Substitutions in a minibinder against a SnoaL-like domain-containing protein

Target, a SnoaL-like domain-containing protein: MAFDPVEEIKRFHGAINALDFDMIEDYFADDATYVSNGVGSLSGRAEIMVAFRKYFDDYPDQTAINTLVEKVSPHAGRAVWSVRATHSKTGKPLVREGEETITFNEDGRVTHVEVTDYREF

Starting binder: SVRRRRREVEAAYDRNTRIFDRLEETDDPEELERLQEEFFRGLGGPRAVQRRLFSLTEEALAAGDREQARNALRKAVYHTRRISEGELAELEQ

A model of the two together, with the target as the first chain:
């Protein structure tokens, strides 16, 4: 089957929205990189998964909705999204809007994610 | 006592693990509803995040959106199991 980065991003985000950490981990290549505003860059699947588990311990109800998912190249796509969550300890609501570009290798695994947050409320 | 607290946490963890395993396998909306009721009945004073997850599950079930209901309930159970794992690790000292 031909690789479809738009459908793979939807599947990848679906696994995240379900907190299916086995599936999330299977998506990342061993040497994947993840870049976001907060902490700079994460290098390697293990480091990314530690950061993901820590983040979702704080925001276990995070729900992301894609408002746009588009192909950038045969193995890369871009998603624009909004997020709602509640801090697990304080109860403070979180609303974020942003975008990310996801790059895949020939095996369909994520090699790079670059996140840009537009706004946080 | 520490011994009684440990048994209580272990029992809740075992119950929630069974619920989690069922959520991984079931496609039955009636079972999803029963699992939601069982989980939230066994949950003490829920935090704000668990109240939101309950509402999301309830809304999805009412809308017939089984995937969204399953995901919301799965997140609630996962989070509670993470808390229990931390408590058991502390009590093992």
């Amino acid at each position: 089957m031909a690789f479809d980065p738009v459908e793979e991003i939807k599947r990848f985000h679906g696994a995240i929205n379900a907190l299916d950490f086995d599936m999330i981990e299977d998506y990342f290549a061993d040497d994947a990189t993840y870049v976001s505003n907060g902490v700079g860059s994460l290098s390697g699947r293990a480091e990314i998964m530690v950061a993901f588990r820590k983040y979702f311990d704080d925001y276990p109800d995070q729900t992301a909705i894609n408002t746009l998912v588009e192909k950038v190249s045969p193995h890369a796509g871009r998603a624009v999204w909004s997020v709602r969550a509640t801090h697990s300890k304080t109860g403070k609501p979180l609303v974020r809007e942003g975008e990310e570009t996801i790059t895949f290798n020939e095996d369909g695994r994520v090699t790079h994610v670059e996140v840009t947050d537009y706004r946080e409320f | 006592s520490v011994r009684r607290r440990r048994r209580e946490v272990e029992a809740a963890y075992d119950r929630n693990t069974r619920i989690f395993d069922r959520l991984e396998e079931t496609d039955d909306p009636e079972e999803l509803e029963r699992l939601q009721e069982e989980f939230f009945r066994g949950l003490g004073g829920p935090r704000a995040v668990q109240r939101r997850l309950f509402s999301l599950t309830e809304e999805a079930l009412a809308a017939g959106d089984r995937e969204q209901a399953r995901n919301a309930l799965r997140k609630a159970v996962y989070h509670t199991r993470r808390i229990s794992e931390g408590e058991l690790a502390e009590l093992e000292q």

All structures and binding outcomes here are computational predictions, and none has been measured.

1. R52Q/N71R makes the modelled interaction much weaker than in the starting design. Binder R52, in helix 3, had formed a salt bridge and a backbone hydrogen bond with target D61 and lain against target R84, while N71, in helix 4, touched target A18. The variant has no reliable pose. Glutamine cannot keep the ion pair, but the bulkier arginine at 71 may also contribute.

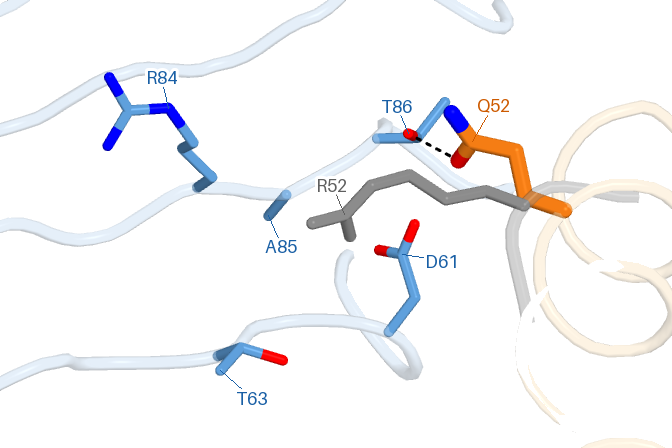
R52Q near target D61, R84 and T86, with the old side chain gray, the new one orange and target residues blue. These views use one predicted model apiece and draw its polar contacts as dashes; the description keeps to bonds found in a majority of the models.

2. With K75L/Y78V, both in helix 4, the modelled interaction weakens sharply and the binder's placement becomes uncertain. K75 had hydrogen-bonded to the backbone of target N17 and Q62, and Y78 had covered target L19 and F21 and hydrogen-bonded to target R53. Neither new side chain can donate a hydrogen bond, and valine has little of tyrosine's reach.

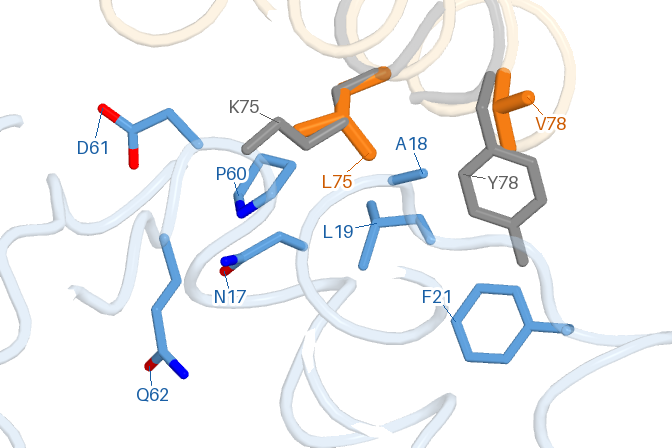
K75L/Y78V laid onto the earlier pose, near target N17, L19, F21 and Q62.

3. V49P, in helix 3, strengthens the modelled interaction and gives the new working design. Proline rests against the same target residues as valine: P60, D61, T86 and S88. The contacts therefore do not explain the gain, although proline's rigid ring may steady the backbone near the start of the helix.

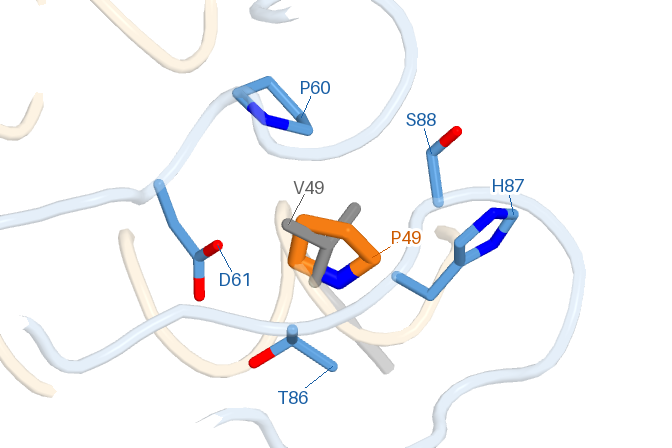
V49P beside target P60, D61, T86 and S88.

4. A48V/L53K leaves the modelled interaction far weaker, with no dependable pose. In helix 3, A48 had only grazed target T86 and G91, whereas L53 lay against target D61. One substitution adds branching at the edge of the interface and the other puts a charge at a nonpolar contact; this variant cannot separate their effects.

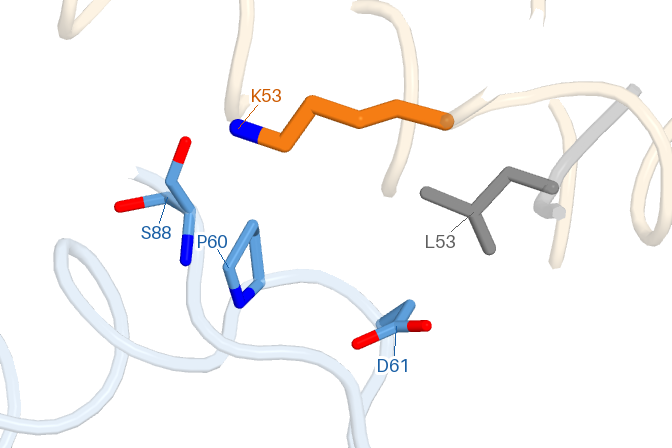
L53K laid onto the earlier pose, near target P60, D61 and S88.

5. L53A alone weakens the modelled interaction greatly, and the binder no longer has a well-defined position. Alanine is too short to reproduce leucine's packing against target D61. That contact, or the support leucine gives its binder neighbours, seems to matter considerably.

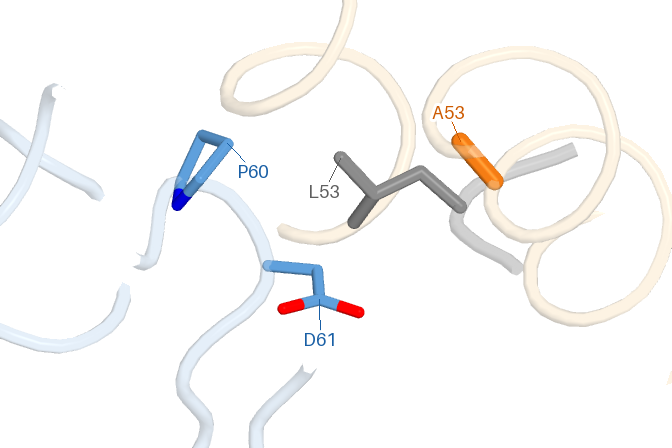
L53A beside target P60 and D61.

6. R82I, in helix 4, also yields a much weaker modelled interaction and no trustworthy pose. The arginine had formed a salt bridge with target D57. A short, branched hydrocarbon offers that carboxylate neither charge nor hydrogen bonds, which plausibly accounts for the loss.

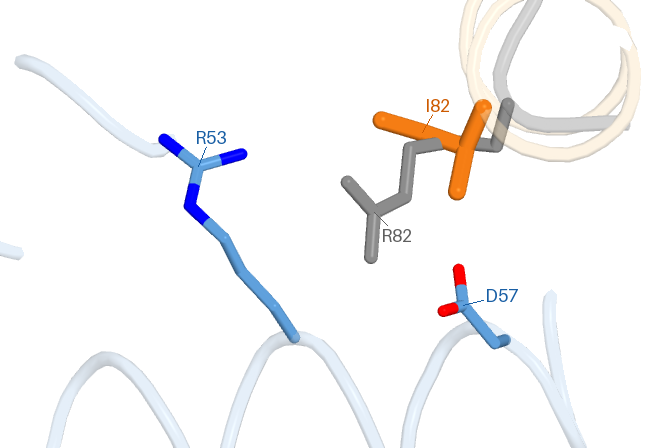
R82I laid onto the earlier pose, near target R53 and D57.

7. Under L53K alone, the modelled interaction is far weaker and the pose unresolved, so variant 4 did not need A48V to fall back. Lysine might seem a natural partner for target D61, but binder R52 already pairs with it. Position 53 appears to need leucine's packing more than a second positive charge.

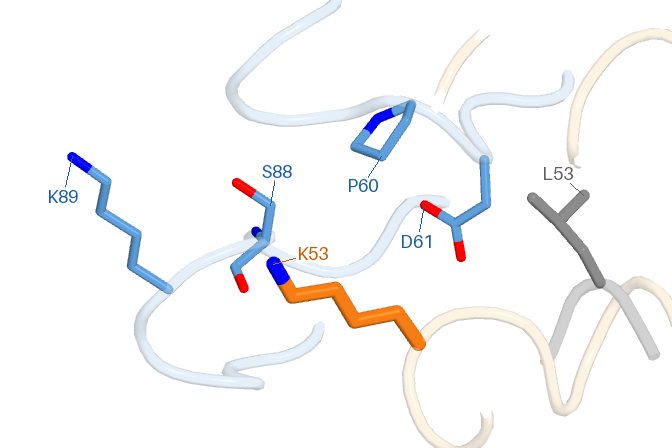
L53K laid onto the earlier pose, near target P60, D61, S88 and K89.

8. R47T/K75M brings a large weakening of the modelled interaction, again without a settled pose. Binder R47, in a loop, had merely brushed target S88 and K89. K75 had lain along target N17, A18 and L19 and bonded to the backbone of N17 and Q62. These richer contacts make K75M the likelier cause, though the pair does not prove it.

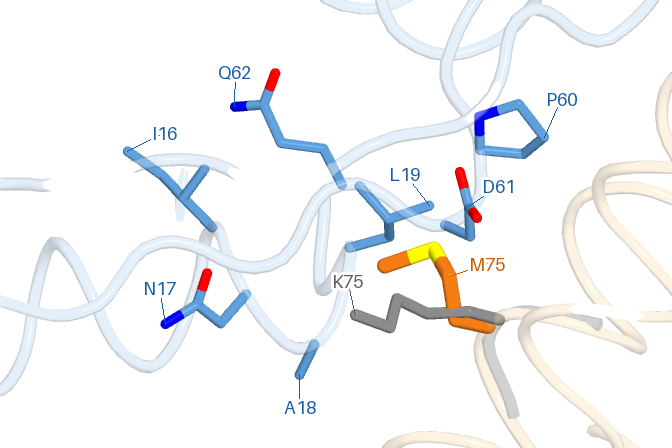
K75M laid onto the earlier pose, near target N17, A18, L19 and Q62.

9. The modelled interaction gets much weaker with A48Q/R74L. Glutamine at 48 now packs against target T86, but leucine at 74, in helix 4, gives up arginine's hydrogen bonds to the backbone of target A18 and L19 and hardly reaches them. Binder K75 also loses its bond to N17 and its contact with A18, while binder N71 comes to rest on N17. The added packing apparently cannot replace the backbone bonds.

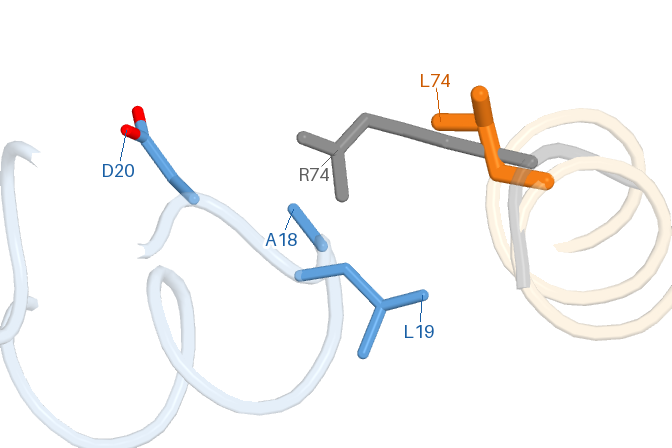
R74L beside target A18, L19 and D20.

10. H79F/R82N, both in helix 4, makes the modelled interaction weaker. Phenylalanine keeps histidine's contact with target P60 and extends to target S88, whereas asparagine gives up the salt bridge and only skims target D57. The missing ion pair is a reasonable explanation, in line with variant 6, but phenylalanine's own effect is unknown.

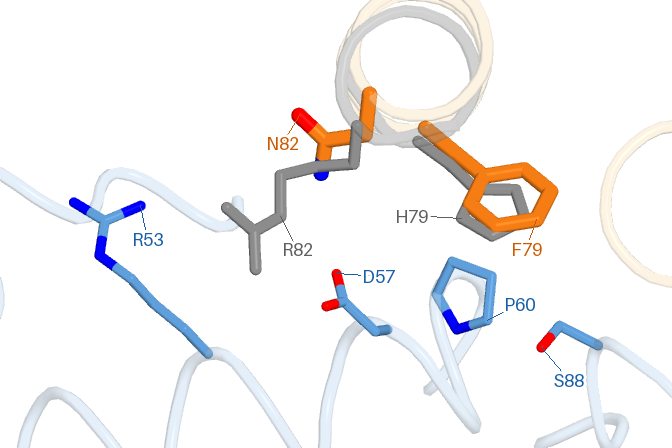
H79F/R82N near target D57, P60 and S88.

11. R74L/K75Q weakens the modelled interaction severely, leaving no credible pose. The two basic side chains had hydrogen-bonded to the target backbone at N17, A18, L19 and Q62. Leucine cannot do this, and glutamine is shorter than lysine and uncharged, so it is probably a poorer partner for backbone carbonyls.

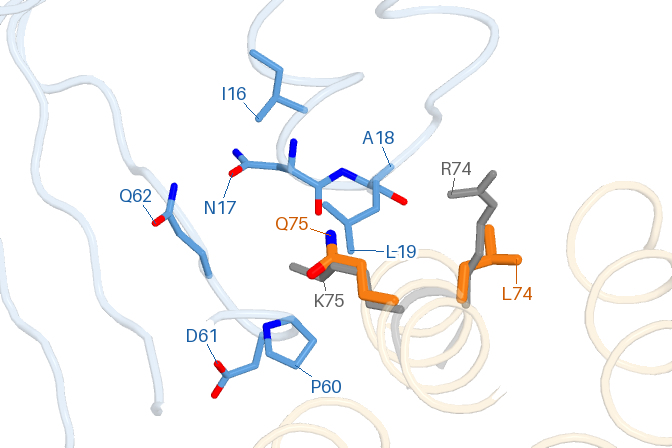
R74L/K75Q laid onto the earlier pose, near target N17, A18, L19 and Q62.

12. K75M by itself makes the modelled interaction far weaker and the placement uncertain, enough to account for variant 8. Methionine resembles lysine's flexible stem, which lay along target N17 to L19, but lacks the ammonium group that bonded to the backbone of N17 and Q62. That charged tip seems to be the critical part.

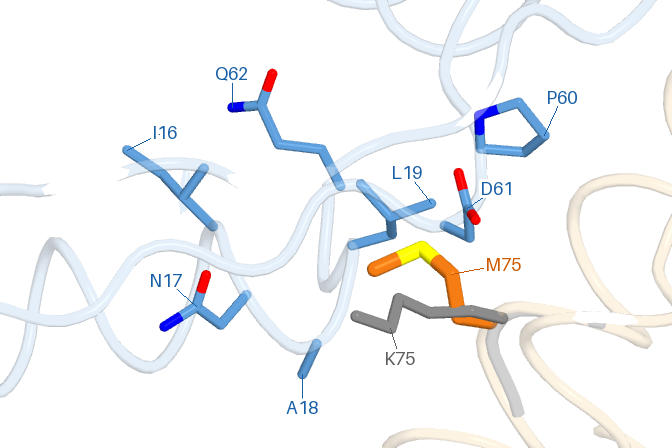
K75M laid onto the earlier pose, near target N17, A18, L19 and Q62.

13. With P49V/H79L, the modelled interaction is much weaker and no pose is dependable. Both binder residues had touched target P60. Valine at 49 undoes the earlier gain, yet the starting design held a pose with it, so suspicion also falls on H79L. A flat ring, whether histidine or phenylalanine, may sit against the target's proline better than leucine does.

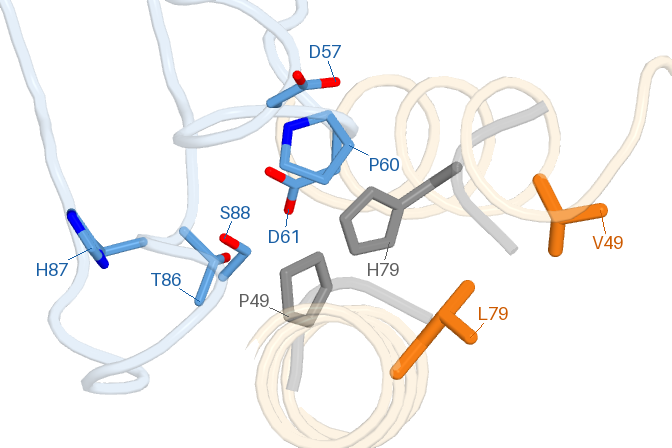
P49V/H79L laid onto the earlier pose, near target P60, D61, T86 and S88.

14. R47T/I83L gives a stronger modelled interaction, and both substitutions join P49 in the working design. Threonine at 47 still brushes target S88 but no longer touches target K89, and position 83, in helix 4, makes no consistent target contact before or after. Removing a positive charge near K89 or settling the helix could help, but the contacts offer no clear explanation and neither substitution can be credited alone.

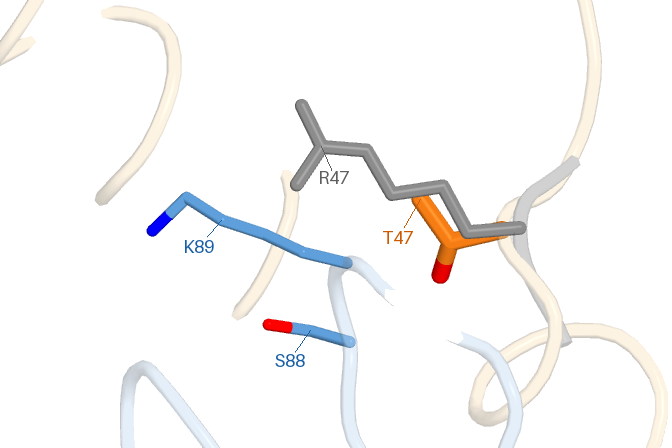
R47T beside target S88 and K89.

15. L53F makes the modelled interaction much weaker. The ring keeps leucine's contact with target D61 and adds target P60, but binder P49 loses target T86 and binder R52 loses its bond to the D61 backbone. The extra bulk seems to disturb its neighbours. With alanine and lysine also disfavored, this position appears to call for a medium-sized nonpolar side chain.

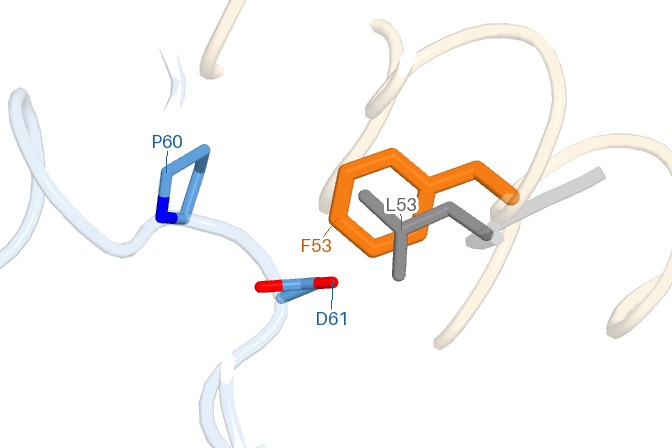
L53F beside target P60 and D61.

16. After R52Y/R74E, the modelled interaction is far weaker. Tyrosine lies against target D61 and R84 but retains neither the salt bridge nor the backbone bond to D61. Glutamate at 74 loses the bond to the backbone of target A18 and has no lasting contact. Each substitution removes a positively charged hydrogen-bond donor, and either or both could be responsible.

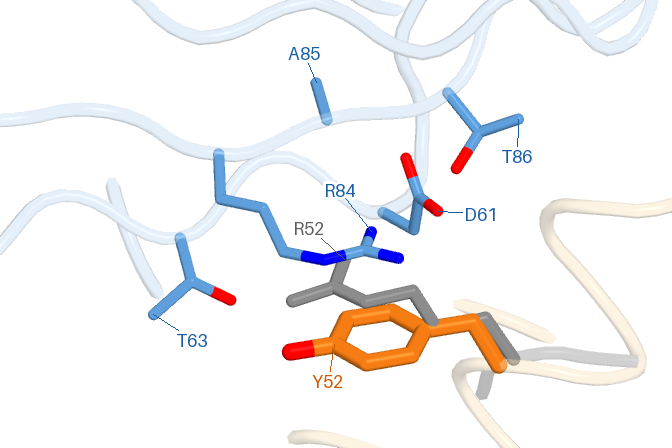
R52Y near target D61, R84 and T86.

17. R82E weakens the modelled interaction substantially. The salt bridge to target D57 gives way to two negative charges close together, and binder Y78 loses its packing on target L19. Repulsion probably adds to the cost of the missing ion pair, which isoleucine and asparagine also could not supply.

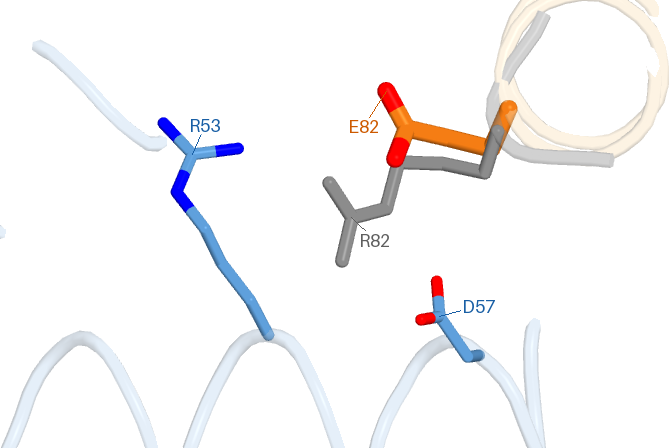
R82E near target R53 and D57.

The best design overall is variant 14, carrying R47T/V49P/I83L. Its modelled interaction is much stronger than that of the starting design, and its interface is predicted with confidence.

Final binder: SVRRRRREVEAAYDRNTRIFDRLEETDDPEELERLQEEFFRGLGGPTAPQRRLFSLTEEALAAGDREQARNALRKAVYHTRRLSEGELAELEQ

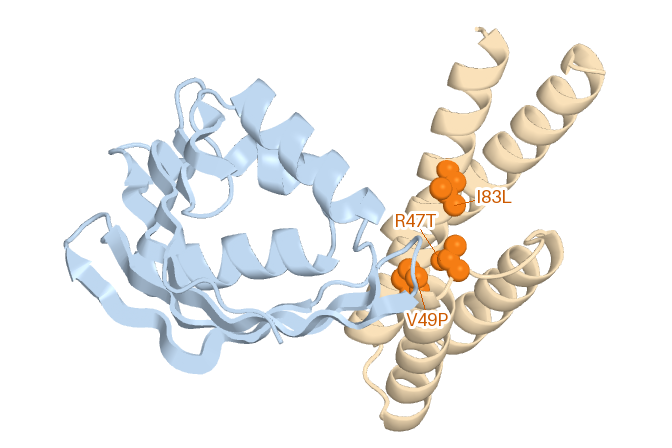
The final complex, with the target pale blue, the binder pale orange and the side chains that differ from the start as orange spheres.

Against this target, the predictions favor long, positively charged side chains facing its acidic groups and exposed backbone. Binder R52 pairs with target D61, binder R82 pairs with target D57, and binder R74 and K75 hydrogen-bond to the backbone of target A18 and N17. The evidence is clearest at 75 and 82, where single substitutions were tried; 52 and 74 changed only alongside other positions.

Around these polar contacts, the predictions favor closely fitted packing: proline at binder position 49 against target P60, D61, T86 and S88, and leucine at 53 against D61. Binder Y78 on target L19 and F21, and binder H79 on target P60, suggest keeping aromatic rings there, though neither was varied alone in a working design. Threonine at 47 and leucine at 83 are favored as a pair. The changes to avoid are neutral or acidic replacements for the four basic residues, a small, charged or aromatic side chain at 53, and added packing that comes at the price of a salt bridge or backbone hydrogen bond.